# Shaping a nanobody against HigA, side chain by side chain

A phenylalanine sits on a loop near the N terminus of our target, a HigA family addiction module antidote protein from Pseudomonadota. It is the only aromatic residue in a site that combines this loop with helices bearing both greasy and polar side chains.

Target sequence: MRMFNPAHPGEVLRDIISEFKINEVADKLGVTRVTLSRILNAKTSVTPEMAMRLSKLLPNTSPNLWLNMQAQYDLWHLEQGKQFDVQPLYATNTQLATDSH

Starting nanobody: EVQLVESGGGLVQPGRSLTLSCAASGFTVSDLYMGWYRQAPGKQRELVAAIFLASIRYADSVKGRFTISRDNAKNSIYLQMNSLRPEDTALYYCAALDYLEPQEYWGQGTQVTVSS

Predicted complex (target, then binder):
Amino acid sequence: MRMFNPAHPGEVLRDIISEFKINEVADKLGVTRVTLSRILNAKTSVTPEMAMRLSKLLPNTSPNLWLNMQAQYDLWHLEQGKQFDVQPLYATNTQLATDSH
Amino acid sequence: EVQLVESGGGLVQPGRSLTLSCAASGFTVSDLYMGWYRQAPGKQRELVAAIFLASIRYADSVKGRFTISRDNAKNSIYLQMNSLRPEDTALYYCAALDYLEPQEYWGQGTQVTVSS
């Protein structure tokens, strides 16, 4: 079984900062209110730079935490809507046996 | 090894309450995304409630009636279910995700049946 419909990292952040004014949080992060608001509303992704800023603002978190939340969100939503016409580079058994030495 | 053990399910009348418990072993619940999922016969599994850091999420159908909580000292999460309805009948699962080592962990489930 897989966790499905994982939260966007912006949704988690919105709950964490719910008692603070968005302008105040954006100022402390060193970004514009518009930049922060787009993340909070799941309109844009948490970038590595933003993940580093968030981990400084919220010192019990790490940049990898924010990035991994974003990755789980993006992968799940891609799986719901897209198929990719990509063929394997090699046969699974043959190539895995060659590389395992 | 991480294990999740649910308890507290049962048969109850509509309008009554139940508390589900999920005891975790093998690591600390405060570091994990943890939640309650449910699956009724013939339906897809759905999120009921989840807790991660300061964030709590509820399904719209249970908001105001159910409360998720975490007790770090007992390494457990709970689901307080009030004002139970027949449509809450399902197998309830405790689940956890470690975002830093992405693995999903699932309990065996505990049955909740709401019926006259």
């Amino acid at each position: 079984m897989r966790m499905f419909n994982p939260a966007h990292p912006g949704e988690v952040l919105r709950d964490i900062i719910s008692e603070f004014k968005i302008n105040e949080v954006a100022d402390k992060l060193g970004v514009t209110r518009v930049t922060l608001s787009r993340i909070l509303n799941a309109k844009t992704s948490v970038t590595p730079e933003m993940a580093m800023r968030l981990s400084k603002l919220l010192p019990n978190t790490s940049p990898n935490l924010w990035l991994n939340m974003q990755a789980q969100y993006d992968l799940w939503h891609l799986e719901q809507g897209k198929q990719f016409d990509v063929q394997p580079l090699y046969a699974t058994n043959t190539q895995l046996a060659t590389d395992s030495h | 090894e991480v294990q999740l053990v649910e308890s507290g399910g049962g048969l109850v009348q509509p309008g009554r309450s139940l508390t589900l418990s999920c005891a975790a072993s093998g690591f600390t619940v405060s570091d994990l995304y943890m939640g309650w999922y449910r699956q009724a016969p013939g339906k897809q599994r759905e999120l009921v409630a989840a807790i991660f850091l300061a964030s709590i999420r509820y399904a719209d159908s249970v908001k105001g009636r159910f409360t998720i909580s975490r007790d770090n000292a007992k390494n457990s999460i709970y689901l307080q279910m009030n004002s139970l309805r027949p449509e809450d009948t399902a197998l309830y699962y405790c689940a956890a995700l470690d975002y830093l080592e992405p693995q999903e962990y699932w309990g065996q489930g505990t049955q909740v049946t709401v019926s006259s």

Every structure and every verdict on binding here came from computation rather than experiment. Residues are numbered sequentially along each chain, not by an antibody scheme.

At the start, the nanobody's CDR2 lay mainly against target V12, D15 and I16, while CDR3 reached both the N-terminal loop and the helix from N64 to Q72. Each trial made replacements in the best nanobody so far, called the reference.

## Trial 1: Y99L + E104W

In CDR3, Y99 lay against target L65, N68, M69 and Q72, its backbone hydrogen bonding to N68. Binder E104 bonded to the backbone of target R2 and M3. Predicted affinity was lower, so the starting design stayed. The variant could not be placed reliably, leaving no contacts to show which replacement hurt.

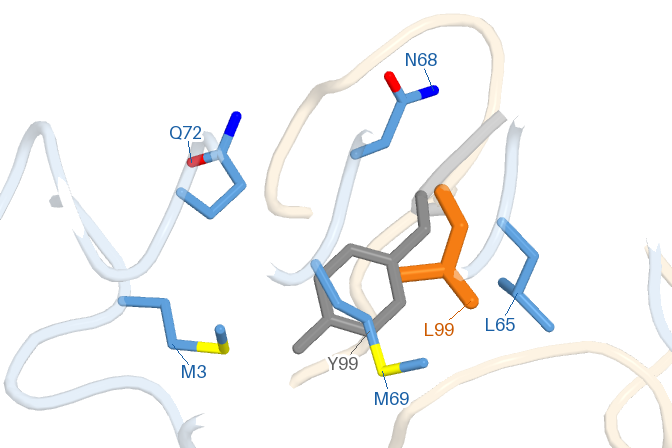
Y99L laid onto the earlier pose near target M3, L65, N68, M69 and Q72, with the old side chain gray, the new one orange and target residues blue. Dashes in these pictures mark polar contacts in a single prediction; only those that persist from model to model count as bonds in the text.

## Trial 2: P102A + E104Y

CDR3's P102 only grazed target Q72, while E104 held the target's N-terminal backbone. This pair also lowered predicted affinity and was dropped. Its binding geometry was uncertain; losing either proline's stiffness or glutamate's hydrogen bonds may have mattered.

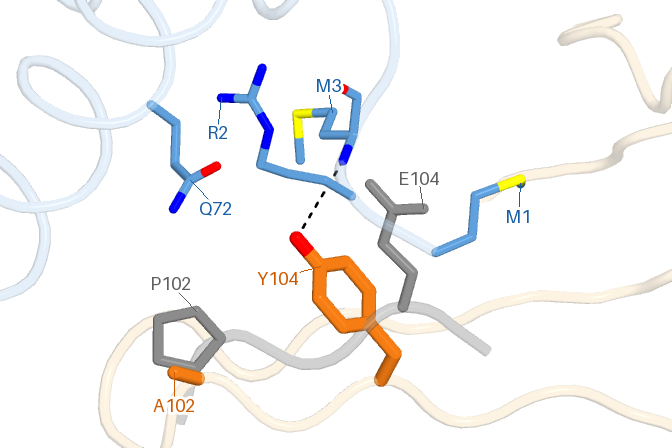
P102A and E104Y beside target M1, R2, M3 and Q72.

## Trial 3: Y33E + E104V

Y33 in CDR1 rested on target M3, which binder E104 also touched. Predicted affinity came out higher, and this design became the reference.

E33 had no stable partner. V104 gave up the backbone bonds for nonpolar contact with target M1 and M3. In the framework, W106 gained target F4 and R45 lost target M1. Better hydrophobic packing may have helped, but neither replacement was tested alone.

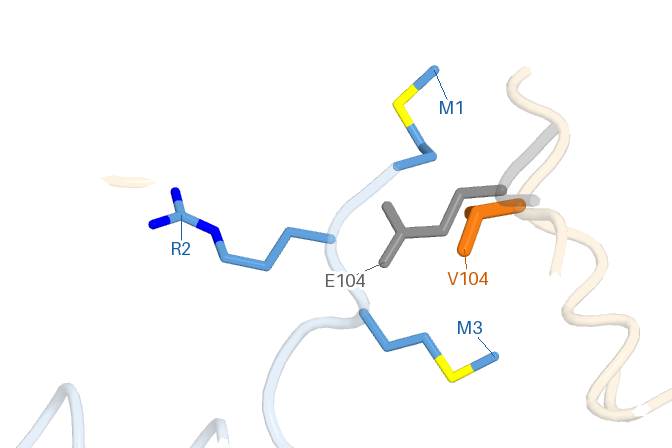
E104V beside target M1, R2 and M3.

## Trial 4: P102G

In the new reference, P102 made no lasting contact with the target. Glycine left predicted affinity essentially unchanged, and proline was retained. G102 found no partner either, suggesting that this pose tolerated extra flexibility there.

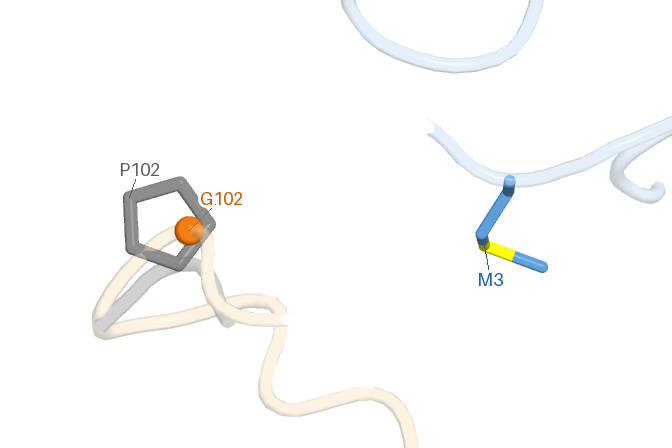
P102G with target M3.

## Trial 5: R57N + Y99W

R57 in CDR2 hydrogen bonded to the backbone of target N5 and leaned on P6 and A7. Binder Y99 now touched target M3 as well as the helix. Predicted affinity was far lower, and the pair was discarded. No dependable pose emerged, though asparagine may have been too short or tryptophan too bulky.

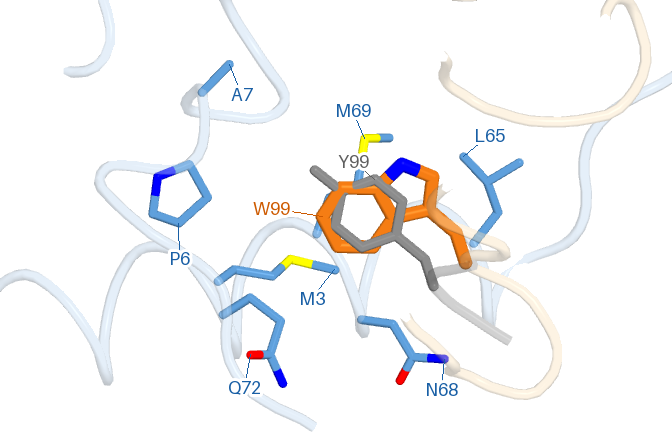
Y99W among target M3, L65, N68, M69 and Q72.

## Trial 6: S55D + Y99W

The same replacement of the helix-facing Y99 was paired with one at CDR2's S55, which touched target V12 and hydrogen bonded to D15. The reference held, as predicted affinity was again much lower.

The pose was unresolved. Tryptophan was common to both losses, making it a suspect, but an aspartate beside target D15 could also have been repelled.

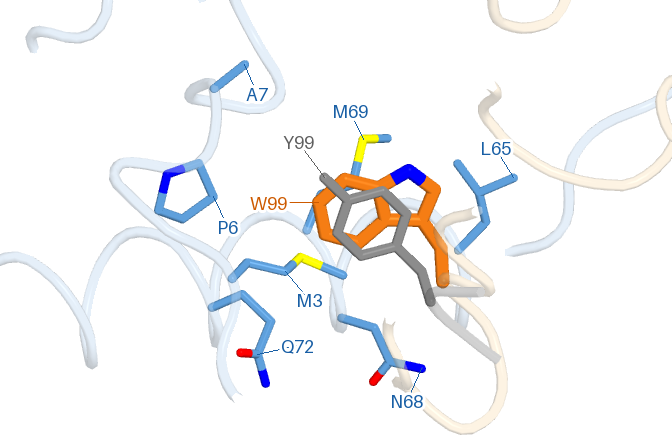
Y99W with target P6, A7, L65, N68, M69 and Q72.

## Trial 7: R57Y + Y99H

R57 lay along target N5 to A7, and Y99 bridged target M3 and the helix. Replacing both gave lower predicted affinity, so neither change was kept.

Y57 hydrogen bonded to target N5 but lost P6 and A7. H99 kept target L65, M69 and the backbone bond to N68, and bonded to Q72, yet packed less widely. Binder W106 lost target F4. The new polar contacts apparently did not repay the lost packing.

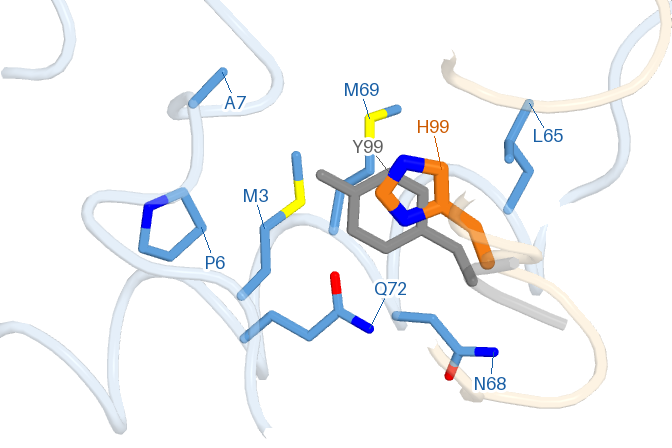
Y99H among target M3, L65, N68, M69 and Q72.

## Trial 8: L53M + D98I

CDR2's L53 sat against target I16, and CDR3's D98 brushed target M3. Predicted affinity fell below that of the reference, which stayed. M53 still met target I16, I98 had no regular partner, and binder W106 lost target F4. The replacements seem to have offered nothing to offset that loss.

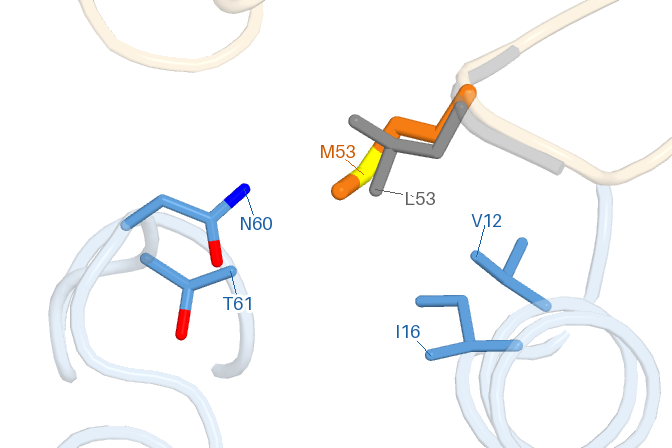
L53M near target V12, I16, N60 and T61.

## Trial 9: A54T + S55Y

In CDR2, A54 touched target I16, while S55 met target V12 and D15. The pair produced higher predicted affinity and was carried forward.

T54 hydrogen bonded to target D15. Y55 spread over target A7, E11, V12 and D15, with a backbone bond to D15, although binder L53 lost target I16. A broad ring with a polar tip plausibly suited this partly greasy, partly acidic patch.

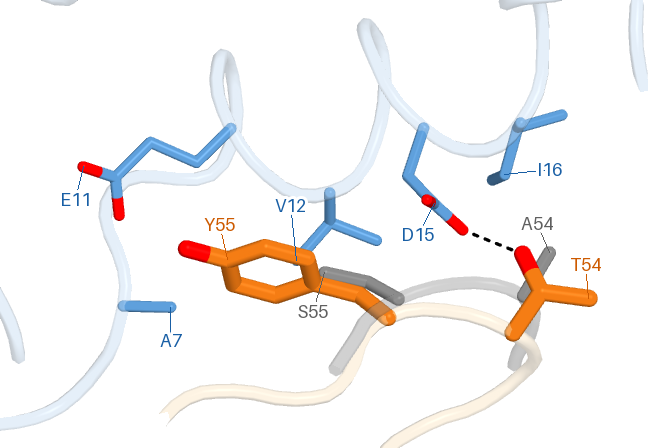
A54T and S55Y beside target A7, E11, V12, D15 and I16.

## Trial 10: Y55A

Alanine removed the ring spanning target A7, E11, V12 and D15. Predicted affinity was lower, and tyrosine stayed.

A55 reached only target V12 and D15. Binder L53 regained target I16, but T54 lost its bond to target D15, F52 lost target V12, and L47 lost target N5. This single replacement suggests that the ring both covered surface and steadied its neighbors.

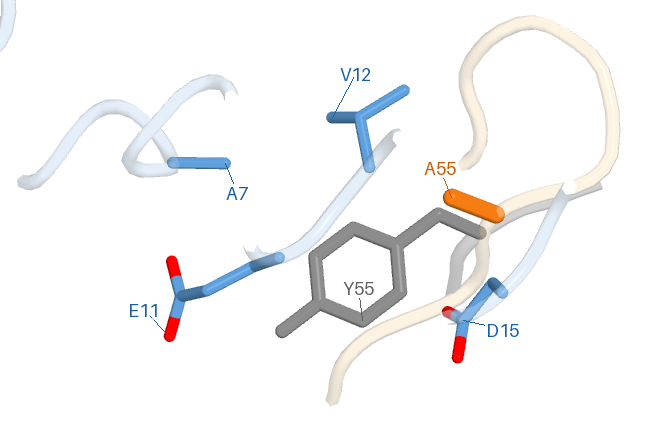
Y55A beside target A7, E11, V12 and D15.

## Trial 11: R57S + D98W

R57 held the target loop from N5 to A7, whereas D98 only skimmed target M3. With predicted affinity far lower, the pair was set aside. There was no trustworthy pose to inspect. Serine probably lacked arginine's reach, though the bulky tryptophan could also have disturbed CDR3.

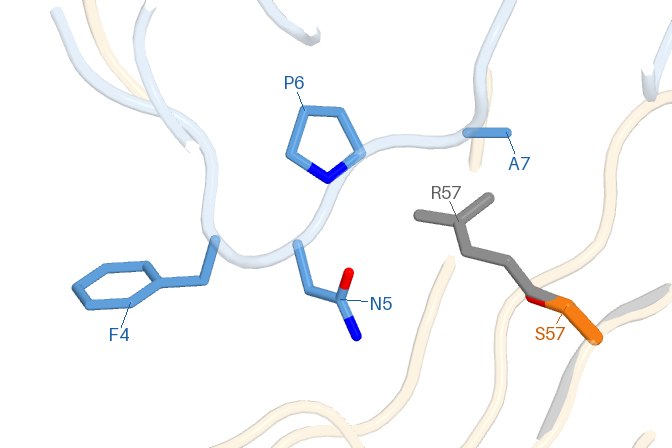
R57S laid onto the earlier pose beside target F4, N5, P6 and A7.

## Trial 12: F52Y + R57L

CDR2's F52 nestled among target V12, L65 and M69, and R57 bonded to the backbone of target N5. The result was much lower predicted affinity, leaving the reference in place.

Y52 retained only target M69, and L57 hardly reached target N5. Binder Y55 gained a bond to target E11, but V104 and W106 lost target M3 and F4, respectively. A hydroxyl in a greasy patch and the missing backbone bond are both plausible causes.

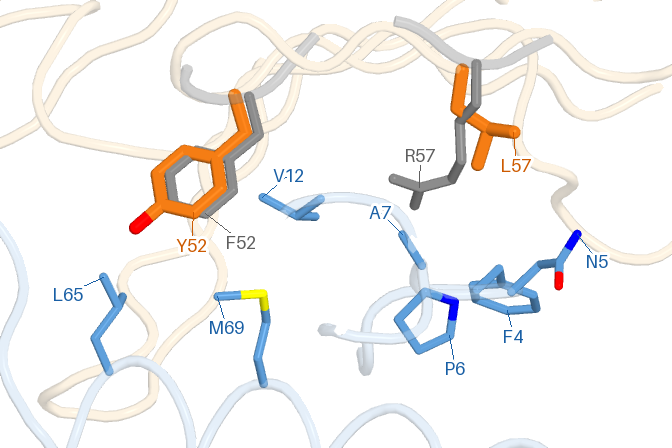
F52Y and R57L with target N5, P6, A7, V12, L65 and M69.

## Trial 13: Y55R + Q103M

Y55 covered the patch around target E11 and D15, while CDR3's Q103 grazed target M1. Predicted affinity dropped far below the reference, and neither replacement was kept. No reliable pose explained why. Arginine might look suited to an acidic patch, but any attraction was apparently insufficient in this pair.

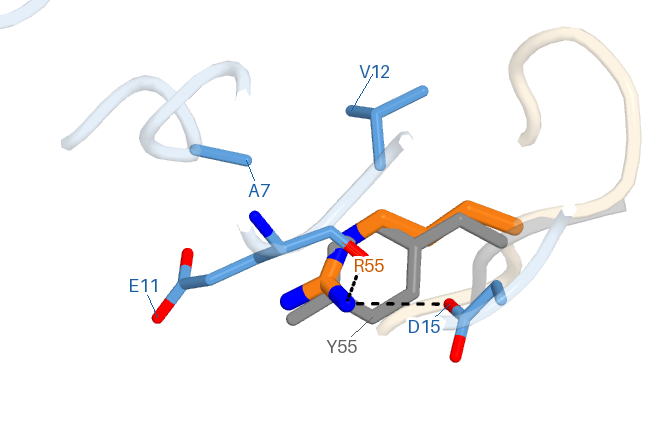
Y55R beside target A7, E11, V12 and D15.

## Trial 14: R57G + D98T

Glycine removed the side chain lying along target N5, P6 and A7, and threonine replaced the aspartate near target M3. Predicted affinity was far lower, so the reference stood. The variant's position was uncertain. Together with trial 11, this cast suspicion on losing R57, although both trials also changed D98.

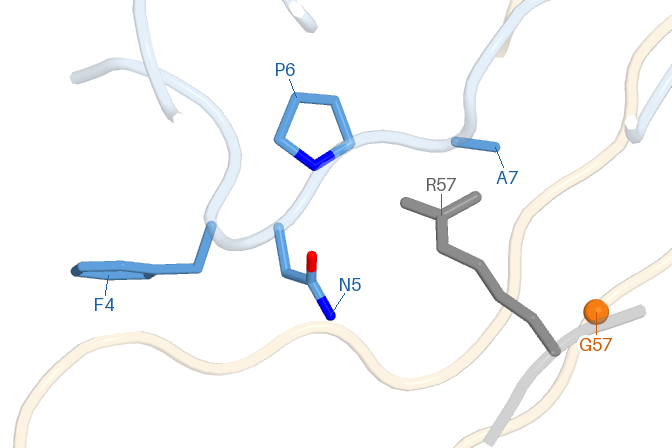
R57G beside target F4, N5, P6 and A7.

## Trial 15: Y99E + Q103I

Y99 pressed against target M3, L65, N68, M69 and Q72, while Q103 scarcely met target M1. This variant had much lower predicted affinity and was dropped. It lacked a convincing pose, but exchanging a ring for a charge beside the target's leucine and methionine would be expected to cost packing.

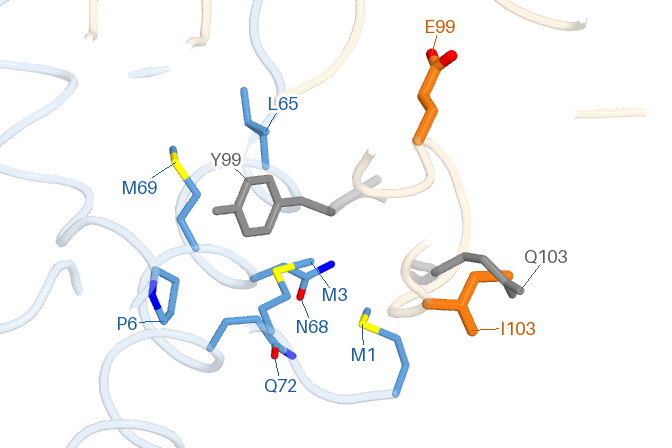
Y99E and Q103I laid onto the earlier pose near target M1, M3, L65, N68, M69 and Q72.

## Trial 16: Q103M

Q103, in glancing contact with target M1, was now replaced alone. Predicted affinity stayed about level, and glutamine remained. M103 merely brushed target M3, and binder L47 lost target N5. This points to Y55R as the likely source of the large loss in trial 13.

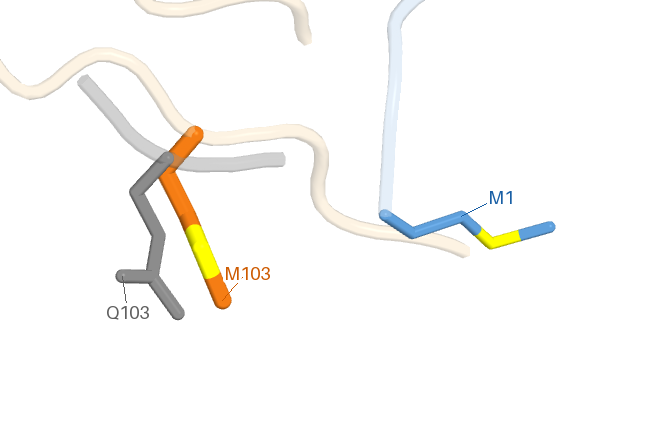
Q103M near target M1.

## Trial 17: V104E

V104, resting on target M1 and M3, was returned to the original glutamate. Predicted affinity was far higher, making this the new reference.

E104 hydrogen bonded to the backbone of target M3 and F4, rather than R2 and M3 as at the start, and lay against F4. Binder E33 now touched target F4 and bonded to the backbone of A7, while framework Y37 bonded to the backbone of target N5. Binder L47, R57 and L97 lost contact with target N5, P6 and M3, respectively.

The target loop appears to have settled differently, with both glutamates accepting hydrogen bonds from its backbone. That hints that Y33E drove the gain in trial 3, though CDR2 had also changed since then.

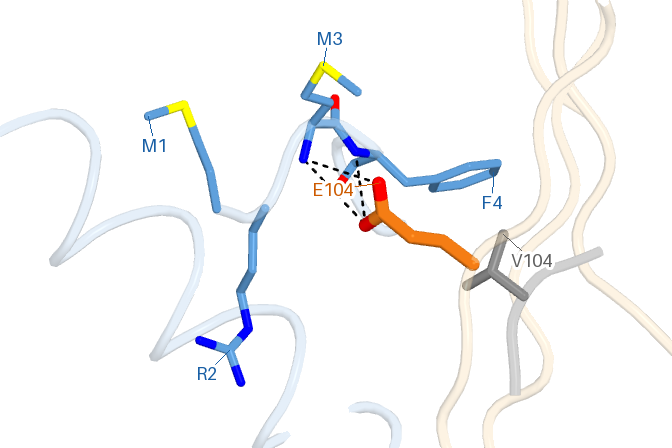
V104E beside target M1, R2, M3 and F4.

## Trial 18: R57Q + L100D

R57 still held target N5 and A7, and CDR3's L100 leaned on target N64 and L65. The pair sent predicted affinity much lower and was discarded.

D100 hydrogen bonded to target S62 and the backbone of L65, but Q57 only skimmed target N5. Binder E33 and Y37 lost their bonds to the loop backbone, and R45 lost target M3. The new bonds probably could not compensate for a loosened loop and the missing leucine.

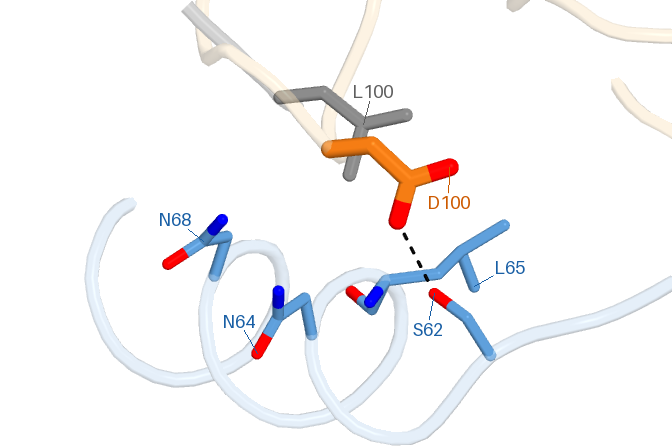
L100D beside target S62, N64, L65 and N68.

## Trial 19: P102L

In this reference, P102 sat against target Q72. Leucine gave far lower predicted affinity, so proline stayed.

L102 met target N68 instead. Binder E33 and Y37 lost their bonds to the loop backbone and picked up target M3; E33 also lost target F4, which binder R45 gained. Since glycine had been tolerated in an earlier reference, leucine's bulk may have shifted the interface, or proline may have mattered only in the newer arrangement.

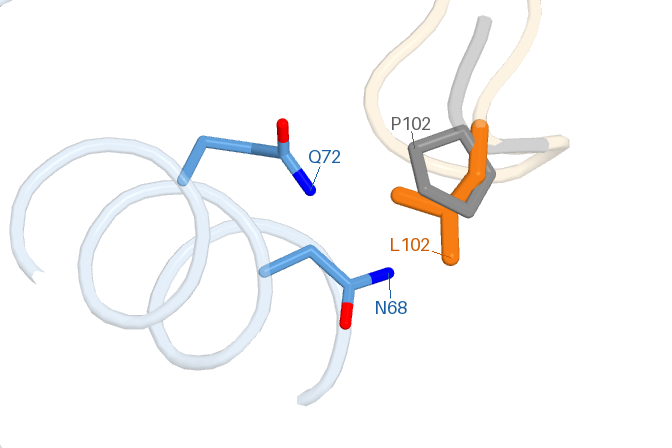
P102L beside target N68 and Q72.

## What this target wants from a binder

The best design came from trial 17, with far higher predicted affinity than the start. Its net replacements were Y33E + A54T + S55Y.

Final nanobody: EVQLVESGGGLVQPGRSLTLSCAASGFTVSDLEMGWYRQAPGKQRELVAAIFLTYIRYADSVKGRFTISRDNAKNSIYLQMNSLRPEDTALYYCAALDYLEPQEYWGQGTQVTVSS

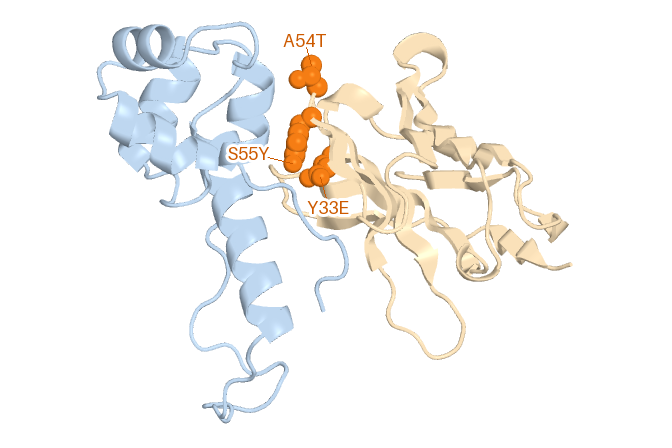
The final complex, with the target pale blue, the binder pale orange and the side chains changed by Y33E + A54T + S55Y as orange spheres.

Along the target's N-terminal loop, the predictions favor side chains that hydrogen bond to backbone: glutamates at binder positions 33 and 104, tyrosine at 37 and arginine at 57. They also favor enclosing target F4, here with binder E33, Y37, A95, L97, E104 and W106.

On the helices, they favor aromatic and nonpolar cover. Binder F52 met target V12, L65 and M69, while binder Y99 and L100 covered the stretch from N64 to Q72. Binder Y55 lay across the patch at target E11 and D15, with T54 supplying a small hydrogen bonding neighbor.

The clearest things to avoid, by these predictions, are alanine or arginine at binder position 55, leucine at 102, and valine in place of glutamate at 104 once E33 is present. Every variant that replaced R57 or Y99 also had lower predicted affinity, as did those adding polarity at 52 or 100. Those replacements always came in pairs, so their individual costs remain uncertain.